The starting design was a 226-residue antibody Fv that sat against a largely helical surface of its target, a DUF305 domain-containing protein from Pseudomonadota. Every structure and outcome described here was computed by structure prediction, and none was measured.

Target sequence: MPKAHHEAPFLAANDAAMTKMMNGMSVRPSGDIDHDFVAMMVPHHQGAIDMAVAELRYGHNERLRRLAQEIIVTQQQEIAAMRLAIGEPLPPSHASPTQPPPVSDH

Starting design: VH: QVQLVQSGAEVKKPGASVKVSCKASGYSFAISPLHWVRQAPGQGLEWMGYIIALDGYTKYNEKFKGKATMTSDTSASTAYMELSSLRSDDTAVYYCARESAANFALDYWGQGTTVTVSS VL: DIVMTQSPSTLSASVGDRVTITCKASQSIFFLLAWYQQKPGKAPKLLISDADTLQSGVPSRFSGSGSGTEFTLTISSLQPDDFATYFCQQYLSLELTFGQGTKLEIK

Computed backbone of the complex, before any changes:
Amino acid sequence: MPKAHHEAPFLAANDAAMTKMMNGMSVRPSGDIDHDFVAMMVPHHQGAIDMAVAELRYGHNERLRRLAQEIIVTQQQEIAAMRLAIGEPLPPSHASPTQPPPVSDH
Amino acid sequence: QVQLVQSGAEVKKPGASVKVSCKASGYSFAISPLHWVRQAPGQGLEWMGYIIALDGYTKYNEKFKGKATMTSDTSASTAYMELSSLRSDDTAVYYCARESAANFALDYWGQGTTVTVSS
Amino acid sequence: DIVMTQSPSTLSASVGDRVTITCKASQSIFFLLAWYQQKPGKAPKLLISDADTLQSGVPSRFSGSGSGTEFTLTISSLQPDDFATYFCQQYLSLELTFGQGTKLEIK
């Protein structure tokens, strides 16, 4: 018998992640397929990351927890790669720090 | 509007018990973990544990097992923390705080309850 | 336990200064770090979640950065209202831990 009550915070976190993901994926077409692909895939990846965090917080299965960590790392890297591929606004006039990831201020 | 309103300050003698309350409003109290955090005078923040009111599930910081007992009353949207066998080093401000489902941070805090234990 | 170490313990600065507070985790916590502001006699207030996400109503002069084990809180132009103690907190583990705090004093 599943313990639905003990699972409630995990399910609430997944619902929040789904809502944020679906809202972010509702992009207005720009006329540029590659920019629209990134605009939709970034929030999609963030949703998967958010759900993986919920597994790390509430999950008990060690193999699934390790997979959740891998999902976080891999999909963060993919988000960065997609943004770079379309010339995201990291300024070419300054060398970006190699250690901390860039943070958007806008 | 999310609010957490805690019971008033308490002055106790060593060996006594105290029960602090935290009344929640403006969110799904039953399913959101509610945390207790203490702050001794002039000190930092120390996590004590959390409760999920829906089924009464609790997780304690090992340091406070046997000292603290967390309970809740879902129909009153109120969490409780009882401290037993009080000592002078239990003197602190005790906060309740809600865990956000969106990011897991403690996004809303009660005003704090000062518990003073003096001989 | 995941130990969170803040530096400096006390920081004195003038209005208008750029201020940076550092938080170091004893193991990777990915981006699962929050920053709190606490004024004397008040409860902590959440400023930043997920290392860099500003909470609603928090002034834009506050920013966070970092991932893994090293994180920073930056105030770009210090205001009188920013006089407070700042705490970092990890939430990768269900056993939450806080940094020891940084007291920001205005000269």
């Amino acid at each position: 018998m599943p313990k639905a009550h003990h699972e409630a915070p995990f399910l609430a976190a997944n619902d929040a992640a789904m809502t944020k993901m679906m809202n972010g994926m509702s992009v207005r077409p720009s006329g540029d397929i590659d920019h629209d692909f990134v605009a939709m895939m970034v929030p999609h990846h963030q949703g998967a990351i958010d759900m993986a965090v919920a597994e790390l917080r509430y999950g008990h299965n060690e193999r699934l927890r390790r997979l959740a960590q891998e999902i976080i790392v891999t999909q963060q890297q993919e988000i960065a790669a997609m943004r770079l591929a379309i010339g995201e606004p990291l300024p070419p006039s300054h060398a970006s720090p190699t250690q901390p990831p860039p943070v958007s201020d806008h | 509007q999310v609010q957490l309103v805690q019971s008033g300050a308490e002055v106790k003698k060593p060996g006594a018990s105290v029960k602090v309350s935290c009344k929640a409003s403006g969110y799904s109290f039953a399913i959101s973990p509610l945390h207790w955090v203490r702050q001794a005078p002039g000190q930092g923040l120390e996590w004590m544990g959390y409760i999920i009111a829906l089924d009464g599930y609790t997780k304690y910081n090992e340091k406070f097992k046997g000292k603290a007992t967390m309970t809740s009353d879902t129909s009153a949207s109120t969490a409780y923390m009882e401290l037993s066998s009080l000592r002078s080093d239990d003197t602190a401000v005790y906060y309740c705080a809600r865990e956000s489902a969106a990011n897991f941070a403690l996004d809303y805090w009660g005003q704090g309850t000062t518990v003073t234990v003096s001989s | 336990d995941i130990v969170m170490t803040q530096s400096p313990s006390t920081l004195s600065a003038s209005v208008g200064d750029r201020v940076t507070i550092t938080c170091k985790a004893s193991q990777s916590i990915f981006f699962l770090l929050a920053w709190y502001q606490q004024k004397p006699g008040k409860a902590p207030k959440l400023l930043i979640s997920d290392a860099d996400t500003l909470q609603s109503g928090v002034p834009s002069r506050f920013s966070g950065s970092g991932s893994g084990t090293e994180f920073t809180l930056t105030i770009s132009s210090l205001q009188p209202d920013d006089f407070a103690t700042y705490f970092c907190q990890q939430y990768l583990s269900l056993e939450l831990t806080f940094g020891q705090g940084t007291k920001l004093e205005i000269k």

Numbering is sequential along each chain. Binder residues carry the prefix VH or VL, and unprefixed residues belong to the target.

The heavy-chain loops lay along the target's N-terminal helix, from His5 to Ala13. In CDR-H3, VH Phe104 rested against Ala13, Val53, Ala54, Arg57 and Tyr58, while VH Glu99 formed a salt bridge with Arg57 and a hydrogen bond to Tyr58. CDR-L1 covered a patch that included Ile49, Val53, Ile72 and Val73, and CDR-L3 ran alongside Leu56, Arg57 and Tyr58. Each mutant was built on and compared with the best design so far, termed the template.

## VH P33I + VH A101F + VL L94Y

The first mutant enlarged three residues: VH Pro33, which lay on Pro9; VH Ala101, on Ala12; and VL Leu94, on Arg57 and Tyr58. Due to these mutations, the predicted interaction was severely undermined. No reliable pose emerged. The added bulk may have crowded the interface, but no single mutation could be blamed.

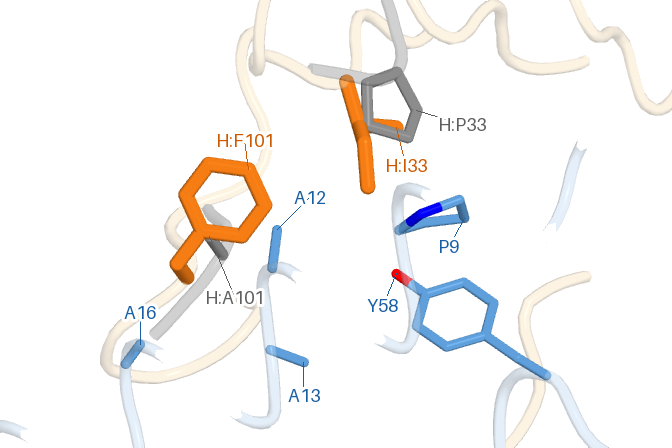
VH A101F and VH P33I near target Pro9, Ala12 and Tyr58, with old side chains in gray, new ones in orange and target residues in blue. Here and below, any dashes link polar atoms that lie close in one sampled model; only those that persist from model to model count as bonds in the text.

## VH I52V + VL L32F + VL L94Q

In the template, VH Ile52 touched Pro9, VL Leu32 touched Val53, and VL Leu94 lay against Arg57 and Tyr58. In the presence of the three mutations, modelled binding appeared greatly diminished. The binder could not be placed with confidence, and the effects of altered size and polarity could not be separated.

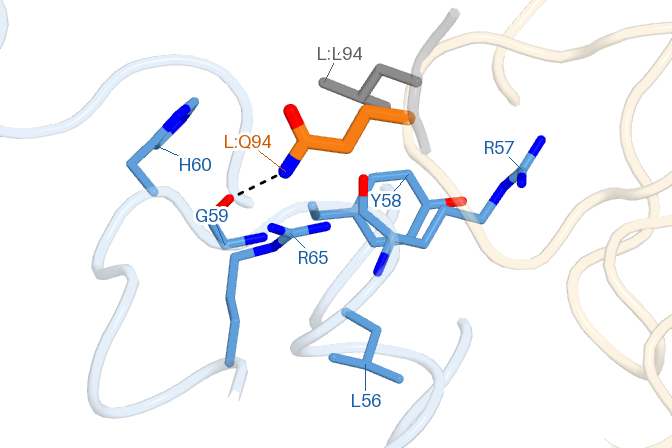
VL L94Q beside target Leu56, Arg57 and Tyr58.

## VH I31F

This mutation put an aromatic ring in place of VH Ile31, the CDR-H1 residue resting on Ala8. The binder with VH I31F was predicted to underperform the template. Its pose was uncertain, although a rigid ring plausibly fitted less well than an aliphatic side chain against the shallow surface an alanine offers.

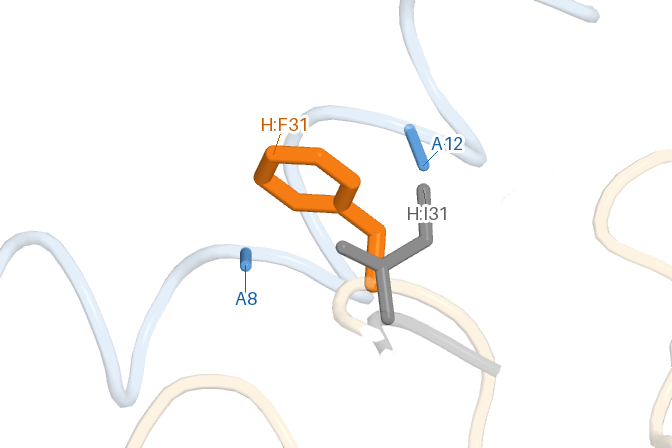
VH I31F beside target Ala8 and Ala12.

## VH Y57R

VH Tyr57, in CDR-H2, leaned on His6 and was exchanged for arginine. The model indicated that VH Y57R greatly weakened the interface. No dependable contacts could be assigned. A flexible, positively charged side chain was probably a poor substitute for a flat ring against the histidine.

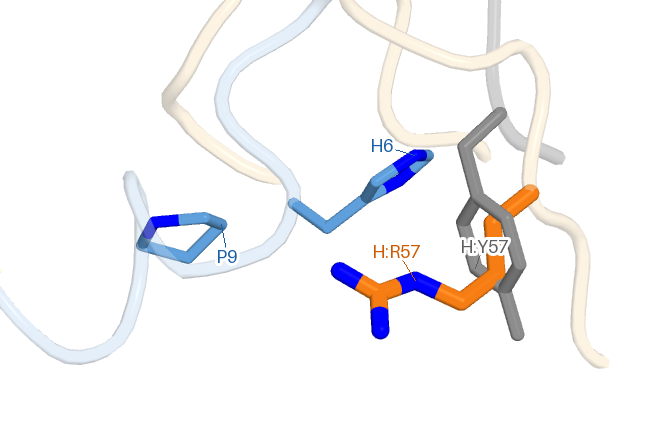
VH Y57R beside target His6 and Pro9.

## VL F30V

VL Phe30, in CDR-L1, spanned Gln69, Ile72 and Val73 before it was shortened to valine. The VL F30V form was expected to grip the target less tightly. Its placement remained unresolved. Valine is hydrophobic, but it was presumably too short to cover residues on successive helical turns.

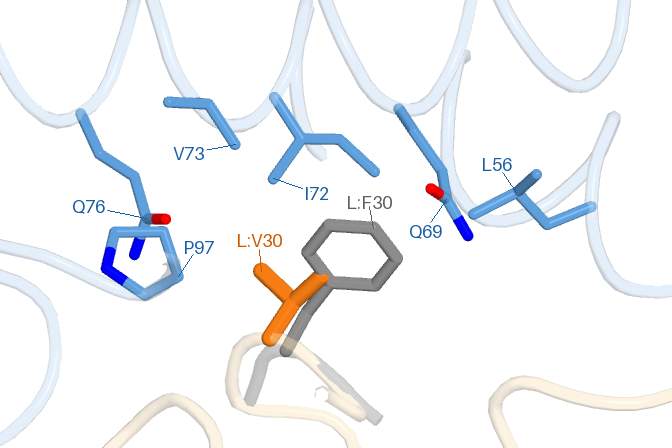
VL F30V near target Gln69, Ile72 and Val73.

## VL F30R

The same VL Phe30, with its contacts to Gln69, Ile72 and Val73, was next changed to arginine. Due to VL F30R, the computed interaction was sharply undermined. There was again no trustworthy pose. The loss exceeded that with valine, suggesting that a charge on this mostly nonpolar patch cost more than incomplete coverage.

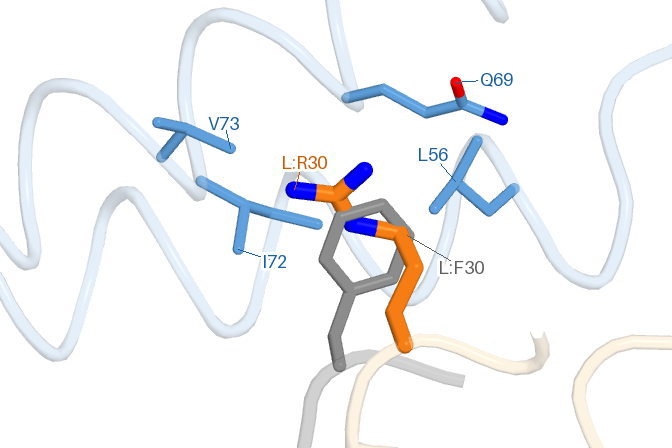
VL F30R near target Leu56, Gln69, Ile72 and Val73.

## VL L92W

Tryptophan replaced VL Leu92, a CDR-L3 residue in contact with Leu56. In its presence, predicted binding appeared much diminished. The model settled on no clear arrangement, and the large indole may have lacked room where two leucines had met.

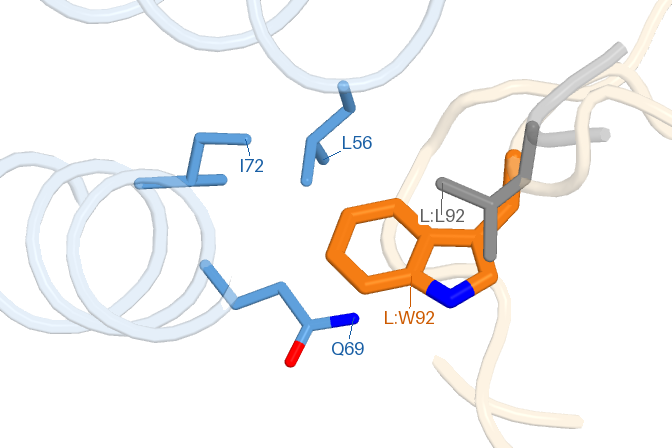
VL L92W near target Leu56, Gln69 and Ile72.

## VH P33R + VH A101M + VL D52W

VH Pro33 and VH Ala101 contacted Pro9 and Ala12, respectively, whereas VL Asp52 in CDR-L2 had no consistent partner. The binder with all three mutations fell far short of the template in the prediction. Its pose was indeterminate. An arginine near Arg57 might have been repelled, but the two other enlargements could also have been responsible.

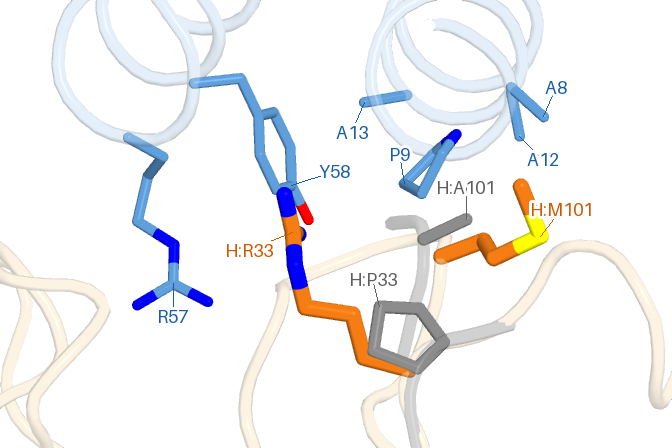
VH A101M and VH P33R near target Pro9, Ala12, Arg57 and Tyr58, with the mutant laid onto the template's pose.

## VH A102G + VL L32N + VL L94I

VH Ala102 only grazed Ala16, while VL Leu32 met Val53 and VL Leu94 met Arg57 and Tyr58. According to the model, these mutations weakened the interface substantially, and no convincing pose was found. A polar asparagine facing Val53, a more flexible CDR-H3 and the branching of isoleucine were all possible causes.

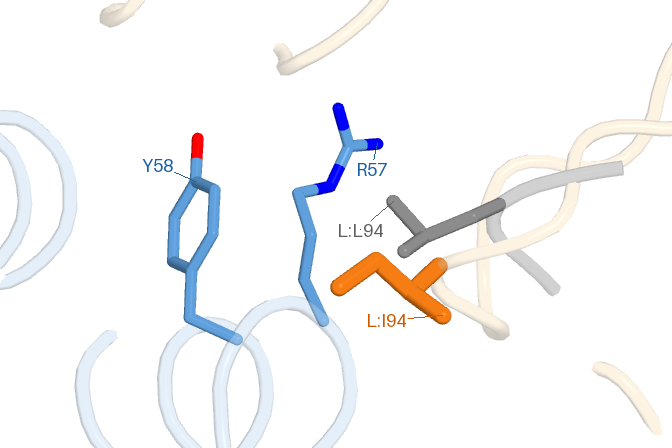
VL L94I beside target Arg57 and Tyr58.

## VL Y91T

VL Tyr91, in CDR-L3, made only glancing contact with Arg57 and was replaced by threonine. The VL Y91T form was predicted to grip the target far more tightly, and it became the template.

The pose shifted, and VL Thr91 formed a backbone hydrogen bond with Arg57. VH Tyr50 gained a hydrogen bond to His6, and VH Tyr57 reached His5. In exchange, VH Ile52 loosened from Pro9, VH Leu54 left His5, and VH Asp55 lost its hydrogen bond to the His6 backbone. A backbone bond does not require threonine, so the benefit may have come from the smaller side chain letting the whole Fv settle differently.

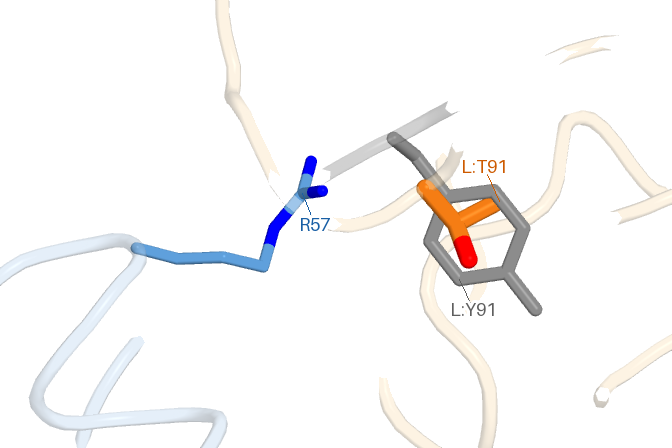
VL Y91T beside target Arg57, with the old binder laid onto the new pose.

## VH L54A + VL D52E + VL L94D

In the new template, VH Leu54 brushed Ala8, VL Asp52 had no stable contact, and VL Leu94 lay against His6, Arg57 and Tyr58. With these three mutations, the modelled interaction was essentially undisturbed, and the template was retained.

VH Ala54 made no lasting contact, VL Glu52 just reached His94, and VL Asp94 kept only Arg57. VH Ile52 regained Pro9, while VH Tyr50 lost its bond to His6. The gains and losses may have cancelled, with aspartate perhaps tolerated because it lay beside a positive charge.

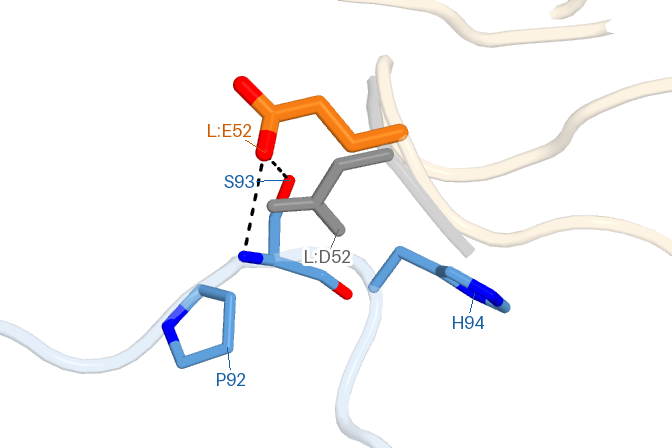
VL D52E near target Pro92, Ser93 and His94.

## VH P33E + VH I52V + VL F31H

VH Pro33 rested on Pro9, VH Ile52 skimmed His5, His6 and Pro9, and VL Phe31 covered Ile49 and Val53. The binder with these mutations was predicted to outbind the template, and all three were carried forward alongside VL Y91T.

The pose shifted again. VH Glu33 kept the Pro9 contact, formed a salt bridge with Arg57, and both packed against and hydrogen-bonded to Tyr58. VH Val52 sat on Pro9, and VL His31 traded the old hydrophobic contacts for a hydrogen bond to Gln76. VH Tyr57 lost His5. A second carboxylate at Arg57 and Tyr58 offered a plausible explanation, but no mutant isolated it from the other two changes.

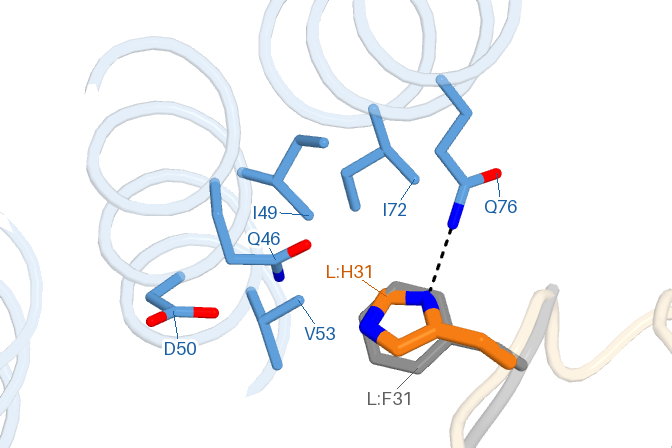
VL F31H near target Ile49, Val53 and Gln76.

## VH I31W + VH L54P + VL L94Y

VH Ile31 lay on Ala8, which VH Leu54 touched only lightly, and VL Leu94 contacted Arg57 and Tyr58. The model indicated that the three mutations greatly weakened the interface.

VH Trp31 spread over Met1, His5 and Ala8, but VH Pro54 had no steady partner, VL Tyr94 kept only Arg57, and VH Val52 lost Pro9. Wider coverage at the N-terminus apparently did not offset these losses. Proline may also have distorted CDR-H2.

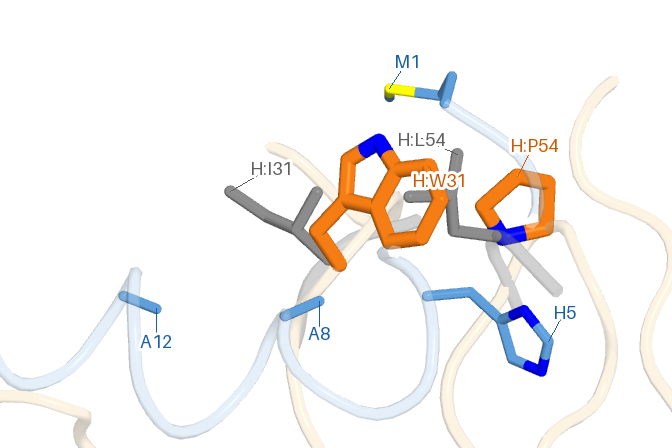
VH I31W and VH L54P near target Met1, His5, Ala8 and Ala12.

## VH V52A

VH Val52, the CDR-H2 residue seated on Pro9, was trimmed to alanine. The VH V52A form was expected to grip the target far less tightly. Alanine scarcely reached Pro9, and the pose moved. So large an effect from two methyl groups suggested that this hydrophobic contact helped to position the heavy chain.

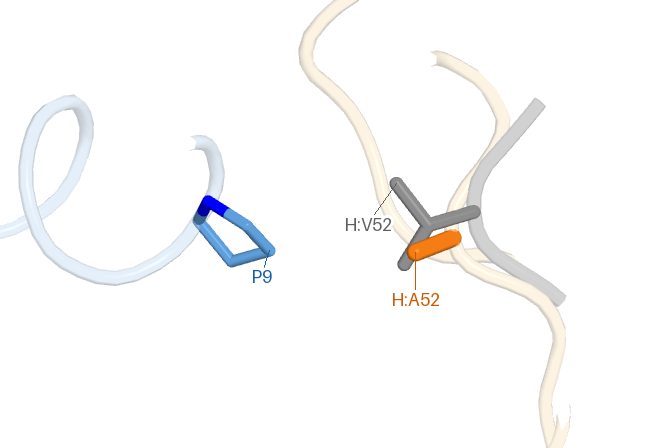
VH V52A beside target Pro9.

## VH F104M

Methionine replaced VH Phe104, which bridged Ala13 on one helix and Val53, Ala54 and Arg57 on another. Due to VH F104M, the predicted interaction was undermined.

VH Met104 retained only Arg57. The hydrogen bond from VH Glu99 to Tyr58 and the backbone bond between VL Ser93 and Arg57 also disappeared. The rigid ring probably both filled the space between the helices and steadied the neighbouring polar contacts.

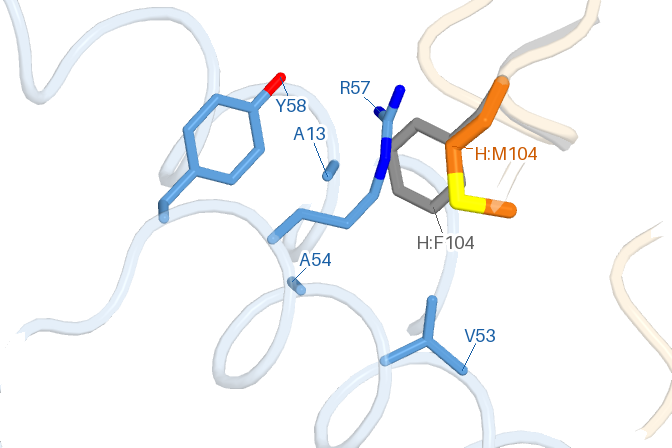
VH F104M among target Ala13, Val53, Ala54, Arg57 and Tyr58.

## VL F30W + VL H31F + VL T91Y

This mutant enlarged VL Phe30, which covered Gln69, Ile72 and Val73. It also restored the starting residues at VL His31, hydrogen-bonded to Gln76, and VL Thr91, backbone-bonded to Arg57. In the presence of these mutations, computed binding appeared diminished.

VL Trp30 kept the same partners, and VL Phe31 touched Val53, Ile72 and His94 without bonding to Gln76. VL Tyr91 preserved the backbone bond, but VL Leu92 lost Leu56 and VL Ser93 lost its bond to Arg57. Tyrosine may have displaced its CDR-L3 neighbours, although its effect was not isolated here.

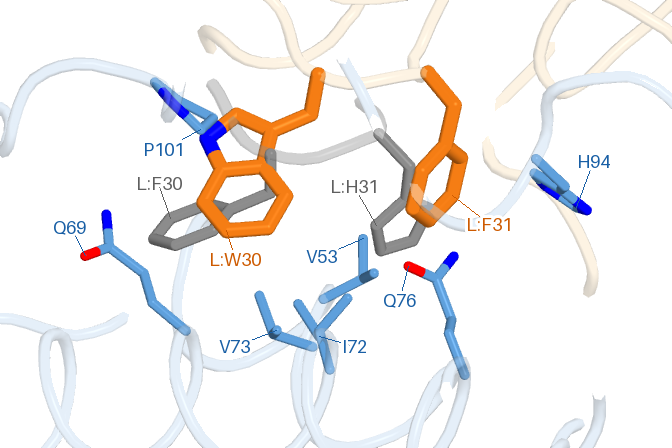
VL F30W and VL H31F near target Val53, Gln69, Ile72, Val73, Gln76 and His94.

## The final design and the target's preferences

The best design carried VH P33E + VH I52V + VL F31H + VL Y91T. It was predicted to bind far better than the starting design, with moderate confidence in the modelled interface.

Final design: VH: QVQLVQSGAEVKKPGASVKVSCKASGYSFAISELHWVRQAPGQGLEWMGYIVALDGYTKYNEKFKGKATMTSDTSASTAYMELSSLRSDDTAVYYCARESAANFALDYWGQGTTVTVSS VL: DIVMTQSPSTLSASVGDRVTITCKASQSIFHLLAWYQQKPGKAPKLLISDADTLQSGVPSRFSGSGSGTEFTLTISSLQPDDFATYFCQQTLSLELTFGQGTKLEIK

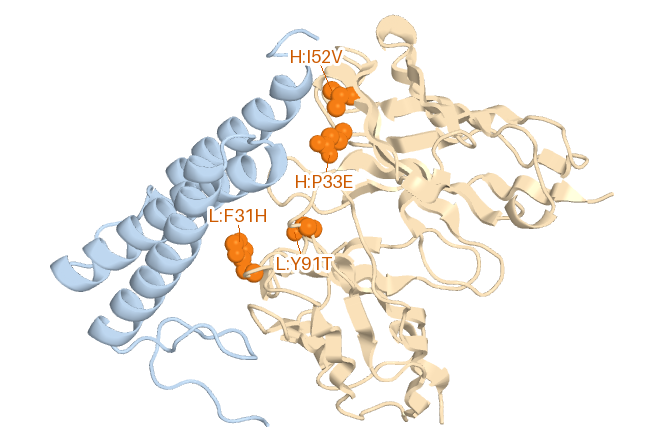
The final complex, with the target in pale blue, the binder in pale orange and side chains that differ from the start as orange spheres.

The predictions favored an interface centred on Arg57 and Tyr58. Acidic side chains at VH 33 and VH 99 engaged both residues, VL Thr91 and VL Ser93 made backbone hydrogen bonds with Arg57, and VL Leu94 lay alongside. A compact residue at VL 91 gave the only gain traceable to a single mutation.

Around this polar centre, the predictions favored hydrophobic side chains of fitting size: phenylalanine at VH 104 between the helices, an aromatic ring at VL 30 over Ile72 and Val73, tyrosine at VH 57 against His6, and valine at VH 52 on Pro9. Aliphatic residues suited VH 31 and VL 92, while histidine at VL 31 offered Gln76 a polar partner, although its separate contribution was unknown.

The changes to avoid, according to the model, were arginine at VL 30 or VH 57, shorter side chains at VL 30 or VH 52, a flexible chain at VH 104, and bulky aromatics at VH 31 or VL 92.